Mutating a minibinder against protein archease

The target is protein archease: MEYELLEHEADIGIRGYGDTIEEAFENGAKAMFSIMVDLKKVNSQKNVKIKCEAPDIEALFVEWLNELLTKKDIEEMSFSRFKVKIHKNDIYTLEGTGSGEKFDQKKHKAKIEVKAATYSGLKIGKKDEKIFIQCIVDV

The starting minibinder is: MRELVEEGYDTAEEALREIRAGRVIGARSYVHELMAYLRMIRKRLKGTPDEEIILHNLIYLLEAVEAKFSDIEGLTEPTEEARAALERVLEALN

Predicted starting complex, target first:
Amino acid sequence: MEYELLEHEADIGIRGYGDTIEEAFENGAKAMFSIMVDLKKVNSQKNVKIKCEAPDIEALFVEWLNELLTKKDIEEMSFSRFKVKIHKNDIYTLEGTGSGEKFDQKKHKAKIEVKAATYSGLKIGKKDEKIFIQCIVDV
Amino acid sequence: MRELVEEGYDTAEEALREIRAGRVIGARSYVHELMAYLRMIRKRLKGTPDEEIILHNLIYLLEAVEAKFSDIEGLTEPTEEARAALERVLEALN
């Protein structure tokens, strides 16, 4: 072997699709958690509430994902199902849940830990008649 | 362990710089990064008295980011307290 590339930092792009923006947020969270665990191995036994706000939908997505990361660690859980309701008044507000169970490294087939969702690659758009929202997460 | 706690401390410093400058997105980004460090540090402190201290700081920061997006002054005290807690953890490692 004459050379090899050492991976210093491996960021991952995630994108959620939906018929509504709420579904796109929900599926974006699924994408992020699928990096960390096998979603099929995480039972929905407990709901954890998520509340956040932001001046625009793109920033709201980052807040949504980061609050999920924080609360899963506070509760020592992993999540596999997500619900989102978004309201707009003066700003956008989100009320949602992450649903899962106590984290079990062997049962859940732990993979790579996600440190944070970032503003990098943050974009909302449409593809094939679906709404999408995306960003890069730091691992 | 020392390096991780030092990185968390430095991130708190950056968050405070952004807060003082009134840069909302920057401040919140560094606060979320600080919270990521607190999560990692807490896992390494599991079963010790310092675990509860780090968890308290994590919850306090979470409450601050949930309060009002544009109110970055509200991030000041939680961030300063997290920085102080990390400093105490560093001292205990000596």
């Amino acid at each position: 072997m004459e050379y090899e590339l050492l991976e210093h930092e491996a960021d991952i792009g995630i994108r959620g699709y939906g018929d509504t923006i709420e579904e796109a947020f929900e599926n974006g969270a699924k994408a992020m958690f699928s990096i960390m665990v096998d979603l099929k191995k995480v039972n929905s036994q407990k709901n954890v509430k998520i509340k956040c706000e932001a001046p625009d939908i793109e920033a709201l997505f980052v807040e949504w994902l980061n609050e999920l990361l924080t609360k899963k660690d506070i509760e020592e859980m992993s999540f596999s199902r997500f619900k989102v309701k978004i309201h707009k008044n003066d700003i956008y507000t989100l009320e949602g849940t992450g649903s899962g169970e106590k984290f079990d490294q062997k049962k859940h087939k732990a993979k790579i830990e996600v440190k944070a969702a970032t503003y990098s690659g943050l974009k909302i758009g449409k593809k094939d008649e679906k709404i999408f929202i995306q960003c890069i997460v730091d691992v | 362990m020392r390096e991780l706690v030092e990185e968390g401390y430095d991130t708190a410093e950056e968050a405070l710089r952004e807060i003082r400058a009134g840069r909302v997105i920057g401040a919140r980004s560094y606060v979320h990064e600080l919270m990521a460090y607190l999560r990692m540090i807490r896992k390494r402190l599991k079963g010790t008295p310092d675990e509860e201290i780090i968890l308290h700081n994590l919850i306090y920061l979470l409450e601050a980011v949930e309060a009002k997006f544009s109110d970055i002054e509200g991030l000041t005290e939680p961030t300063e307290e997290a920085r102080a807690a990390l400093e105490r953890v560093l001292e205990a490692l000596n």

All structures and effects on binding described here come from computational prediction, and none has been measured in the laboratory.

The first mutant, F69Y+E73R, gives a predicted gain and becomes the baseline. In a binder loop, Phe69 rests against target Glu53, Ala54, Pro55 and Glu63. Tyrosine keeps that seat, and its hydroxyl adds a hydrogen bond to target Tyr119. That is a plausible source of the gain, although E73R, in helix 4 and without lasting target contact, may contribute.

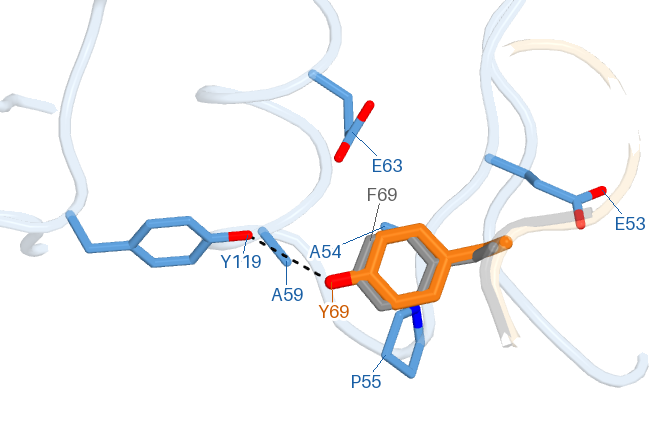
F69Y beside target Pro55, Glu63 and Tyr119, with the old side chain gray, the new one orange and target residues blue. Here and below, any dashes link polar atoms that lie close in one sampled model; the discussion ignores those that don't recur across predictions.

M35N+L62V leaves predicted binding about unchanged and is not kept. On binder helix 2, asparagine only grazes target Thr70, where methionine lay against it. On helix 3, valine still meets target Thr70 but no longer reaches Lys71. Some trimming of this packing seems to be tolerated.

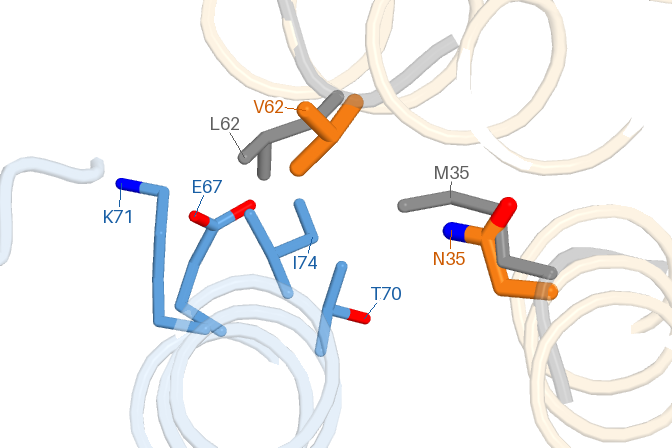
L62V and M35N with target Glu67, Thr70, Lys71 and Ile74.

T11V+V65T brings a predicted gain, and both mutations are carried forward. Binder position 11, on helix 1, has no persistent target contact in either form, and Thr65 on helix 3 merely brushes target Glu63. The contacts do not explain this improvement.

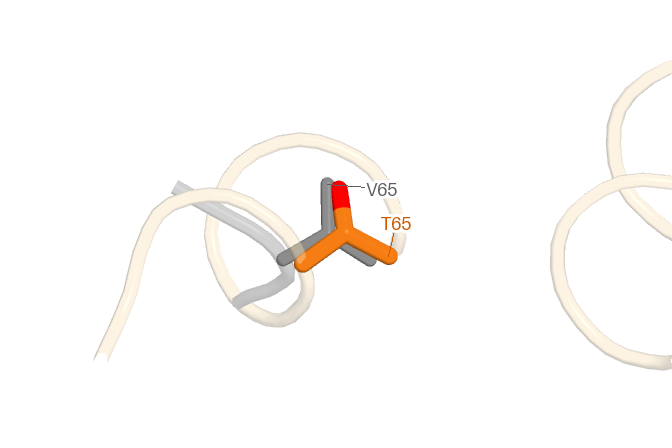
V65T, with no target residue near enough to draw.

With A36L+E66W there is a large predicted loss, so the baseline stands. Binder Leu36 touches target Lys115 as alanine did. Trp66 gives up a salt bridge to target Lys71 and instead lies against that lysine and Lys51. Helix 2 also loses contacts with target Asn66, Thr70 and Tyr119, suggesting that bulk at one or both sites disturbs the fit.

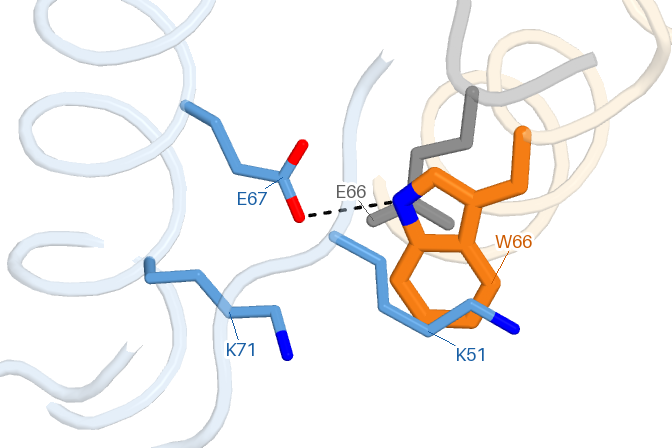
E66W among target Lys51, Glu67 and Lys71.

E66Q+A67S yields a predicted gain and is the new baseline. Binder Glu66 paired with target Lys71 but sat close to the like charge of target Glu67. Glutamine gives up the salt bridge and hydrogen-bonds to that glutamate, plausibly turning a repulsion into an attraction. Binder Ser67 only skims target Glu53, as alanine did, and its share is unknown. The backbone hydrogen bond to target Glu53 moves from binder Tyr69 to Lys68.

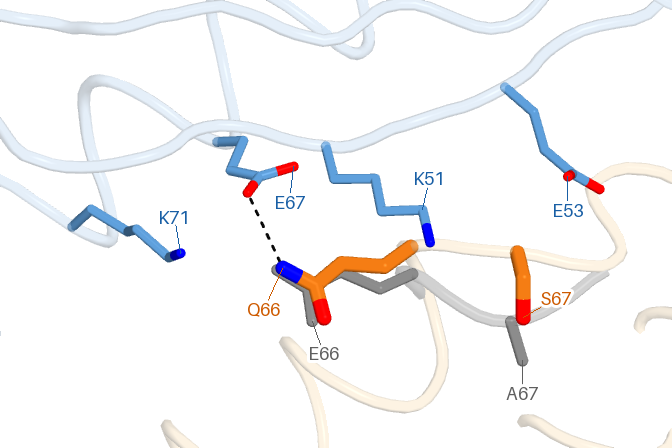
E66Q and A67S with target Lys51, Glu53, Glu67 and Lys71.

K46L+L62F is set aside after a large predicted loss. Leucine at binder loop position 46 cannot keep the salt bridge to target Glu76. Binder Phe62 retains leucine's contacts and extends to target Ile74, but binder Leu55 loses its hold on that residue. The missing charge pair and crowding by the ring could both matter.

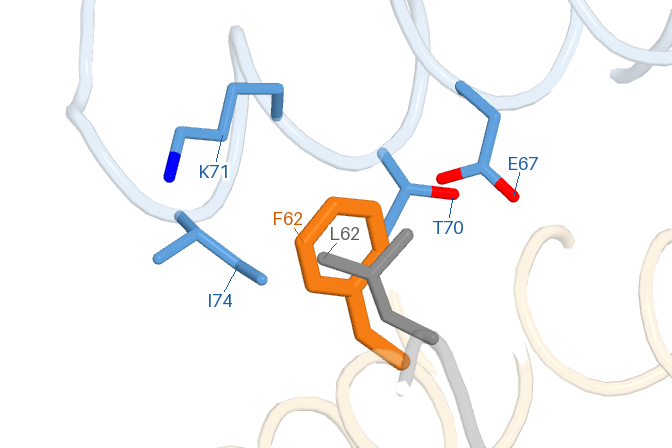
L62F facing target Glu67, Thr70, Lys71 and Ile74.

For S29F+S67N the prediction is a large loss, and neither mutation stays. Binder Ser29 on helix 2 hardly reached target Tyr119, whereas phenylalanine lies against both it and Thr118. Binder Asn67 remains peripheral. The added contact may shift the binder, since its Glu33 now approaches the like-charged target Asp138 and its Leu55 leaves target Ile74.

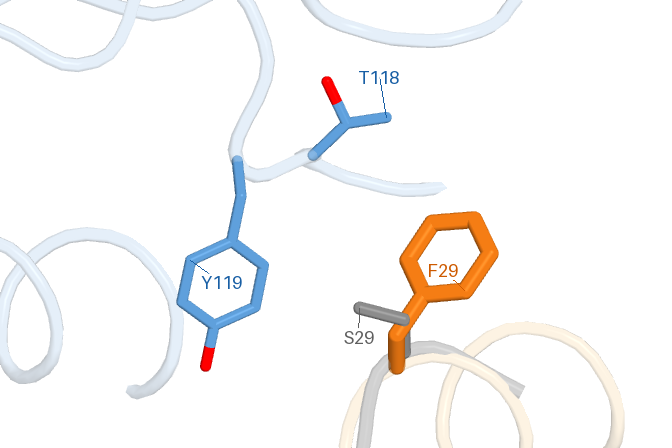
S29F next to target Thr118 and Tyr119.

I25W+K68H produces a predicted loss and is dropped. Tryptophan on binder helix 2 leans on target Tyr119 as isoleucine did, and histidine preserves the loop's backbone hydrogen bond to target Glu53. With the same partners before and after, the contacts offer no clear cause.

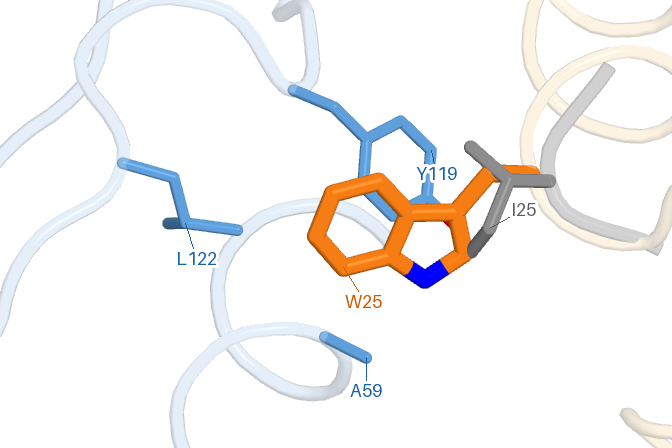
I25W with target Ala59, Tyr119 and Leu122.

H32T+R39E causes a large predicted loss and is not kept; the binder can no longer be placed reliably. In the baseline, binder His32 hydrogen-bonds to target Glu63. Further along helix 2, Arg39 forms salt bridges with target Asp73 and Glu113 and hydrogen-bonds to the target backbone at Leu69, Val114 and Lys115. Glutamate cannot donate those bonds and would face acidic neighbours, a likely cause, though the histidine's removal may add to it.

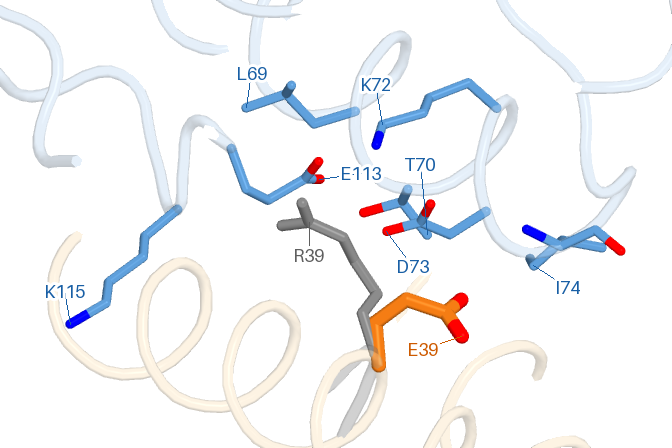
R39E laid onto the earlier design's pose, near target Leu69, Asp73, Glu113 and Lys115.

K43Q+Q66E comes out as a predicted loss, leaving the baseline in place. Binder Lys43 on helix 2 paired with target Asp73 and Glu113, while glutamine finds no lasting partner. Binder Glu66 recovers its salt bridge to target Lys71 but again confronts target Glu67. Both changes look unfavorable beside these acidic groups.

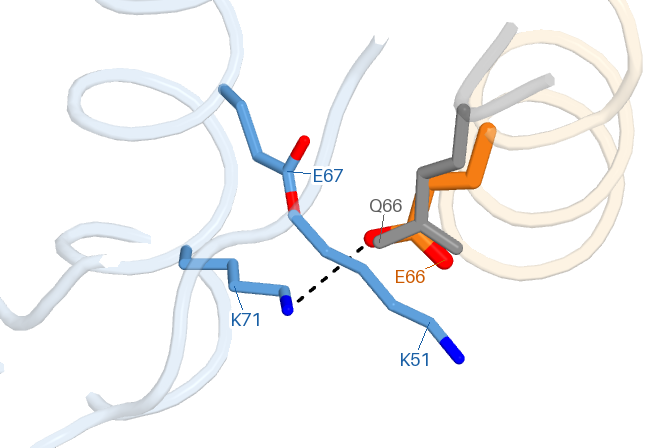
Q66E with target Lys51, Glu67 and Lys71.

L62F+Q66E also gives a predicted loss and is discarded. Binder Phe62 again reaches target Ile74, while Glu66 trades the hydrogen bond to target Glu67 for a like-charge approach, here with no compensating salt bridge. The loss is smaller than for K46L+L62F, which hints that removing binder Lys46 carried a cost of its own.

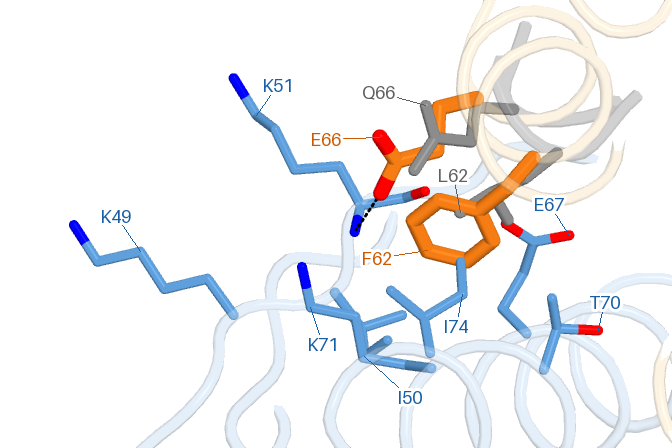
L62F and Q66E with target residues including Glu67, Thr70, Lys71 and Ile74.

The mutant H32N+M40E shows a large predicted loss and goes no further. Binder Asn32 keeps the hydrogen bond to target Glu63 but lacks the histidine's contact with target Asn66. Binder Met40 lay against target Lys115, whereas glutamate sits near target Glu113. Repulsion and reduced packing may together unsettle helix 2, where Ile25, Met35 and Ala36 all lose contacts.

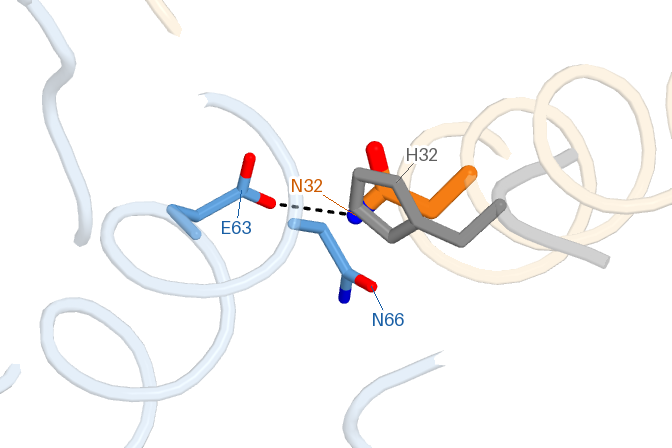
H32N beside target Glu63 and Asn66.

R28K+L62T leads to a large predicted loss, and the baseline holds. Lysine keeps the charge of binder Arg28 on helix 2 but not its salt bridge to target Glu63. Binder Thr62 touches target Thr70 and lets go of Glu67 and Lys71. Since the similarly sized valine was tolerated there, shortening alone seems an unlikely cause; threonine's polarity or the lost arginine fits better.

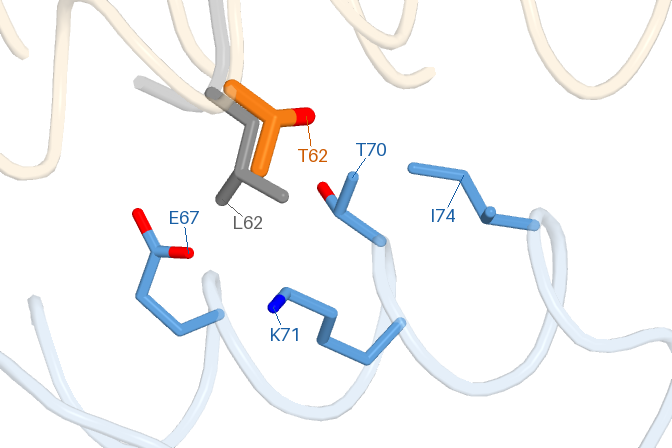
L62T opposite target Glu67, Thr70, Lys71 and Ile74.

I25F+R42Q is rejected on a large predicted loss. Binder Phe25 still meets target Tyr119. Binder Arg42, on helix 2, formed a salt bridge with target Glu76 and hydrogen bonds to the target backbone at Asp73 and Ile74, and glutamine keeps none of this. That is the more obvious explanation, although the earlier mutant with a ring at binder position 25 also lost ground.

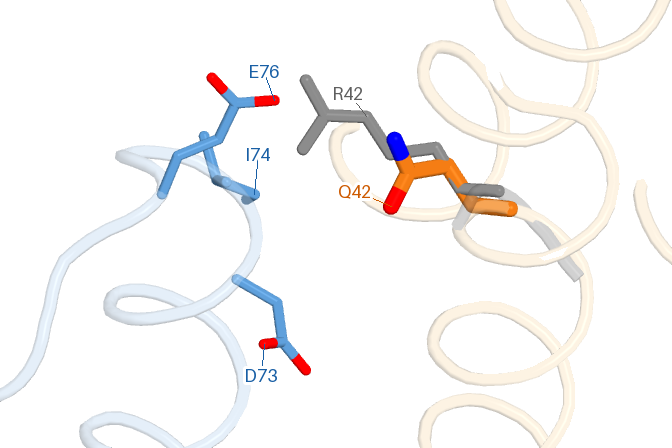
R42Q with target Asp73, Ile74 and Glu76.

From A36V+R39M comes a large predicted loss, so neither is retained. Binder Val36 stays against target Lys115. Met39 lies along target Leu69, Thr70 and Asp73, but offers none of arginine's salt bridges or hydrogen bonds. Filling this site is probably not enough without the guanidinium group, though a branched valine may also suit the helix poorly.

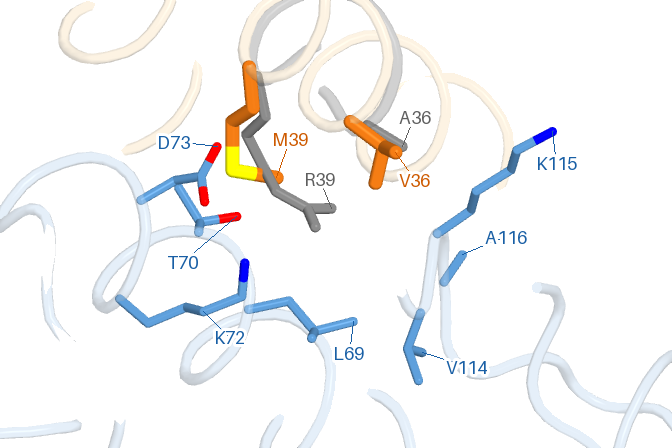
R39M and A36V among target Leu69, Thr70, Asp73, Val114 and Lys115.

A36Y+K68T is about neutral for predicted binding, and the baseline is unchanged. Binder Tyr36 rests on target Lys115, while binder Met40 shifts from that lysine to target Glu113. Thr68 loses the loop's backbone bond to target Glu53. Binder position 36 can apparently take a large residue, so size there is a poor explanation for the losses involving leucine and valine.

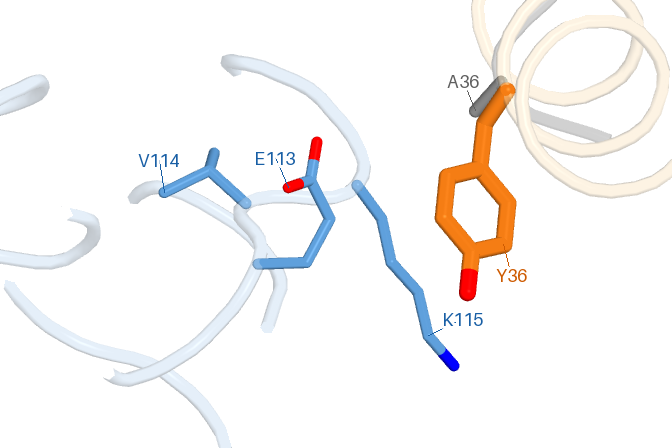
A36Y alongside target Glu113, Val114 and Lys115.

S29Y+Q66L results in a large predicted loss and is not adopted. Binder Tyr29 touches target Thr118, and Leu66 forfeits the hydrogen bond to target Glu67 without finding another partner. As in the mutant containing S29F, binder Glu33 nears target Asp138 and binder Leu55 leaves target Ile74. The repetition suggests that a ring at position 29 nudges the binder out of place.

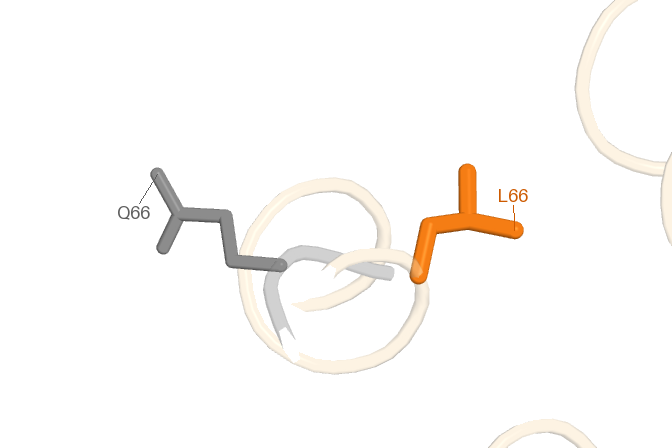
Q66L, with the old binder laid onto the new pose and no target residue near enough to draw.

L55P+L58A incurs a large predicted loss and is dropped, with no dependable placement of the binder. In the baseline, both helix 3 leucines cover target Ile74, and Leu58 also meets target Thr70. Alanine would remove much of that nonpolar surface, while proline could distort the helix itself.

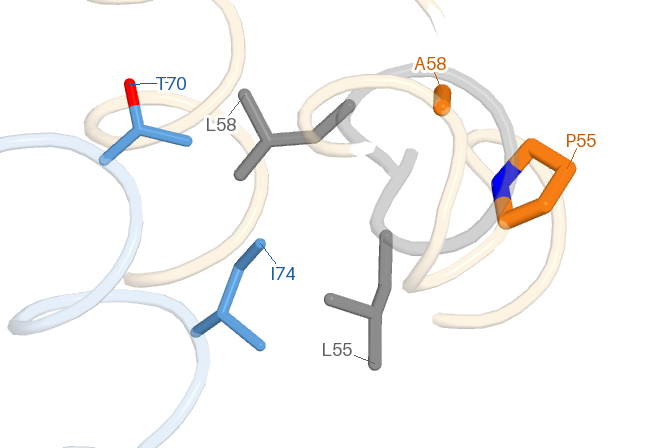
L58A and L55P laid onto the earlier design's pose, with target Thr70 and Ile74.

A36G+L58G ends in a large predicted loss and an uncertain binding position, and is not kept. Glycine removes the binder side chains that met target Lys115, Thr70 and Ile74, and may loosen both helices. Both mutants that shorten binder Leu58 lose a reliable placement, which suggests it matters, though neither isolates it.

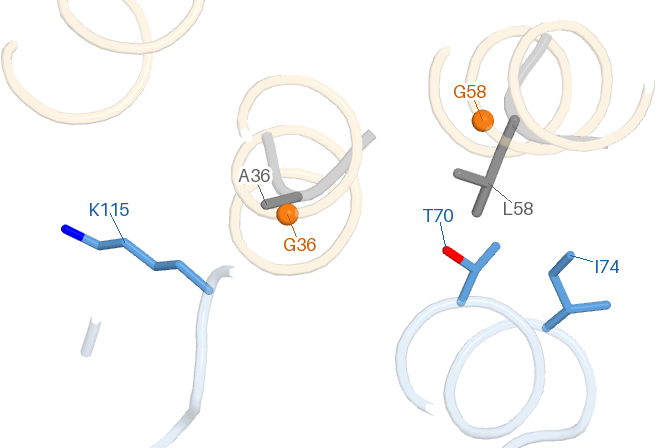
L58G and A36G with target Thr70, Ile74 and Lys115.

The best design overall is the baseline carrying T11V+V65T+E66Q+A67S+F69Y+E73R. It shows a large predicted gain over the start and has a confidently modelled interface.

Its sequence is: MRELVEEGYDVAEEALREIRAGRVIGARSYVHELMAYLRMIRKRLKGTPDEEIILHNLIYLLEATQSKYSDIRGLTEPTEEARAALERVLEALN

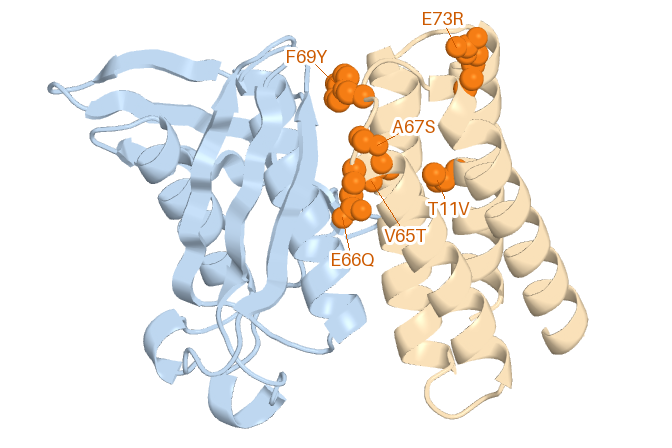
The final complex, with the target pale blue, the binder pale orange and the side chains that differ from the start as orange spheres.

The predictions favor a binder that meets this target's acidic groups with positive side chains and hydrogen-bond donors. On and just beyond helix 2, that means Arg39 and Lys43 for target Asp73 and Glu113, Arg42 and Lys46 for target Glu76, and Arg28 and His32 for target Glu63. Arginine looks especially suitable at binder positions 39 and 42, where it also bonds to the target backbone. Because the mutations came in pairs, these individual roles are inferred.

On helix 3, the predictions favor aliphatic side chains, with Leu55, Leu58, Ile59 and Leu62 covering the patch around target Thr70 and Ile74. They also favor a neutral amide at binder position 66, facing target Glu67, and a tyrosine at position 69 that reaches target Tyr119. Binder positions 35, 36 and 68 show some latitude, as does 62 for valine. The changes to avoid in the binder are acids at 39, 40 or 66, aromatic rings at 25, 29 or 62, removal of the basic side chains that form salt bridges, and truncating or helix-breaking replacements of Leu55 and Leu58.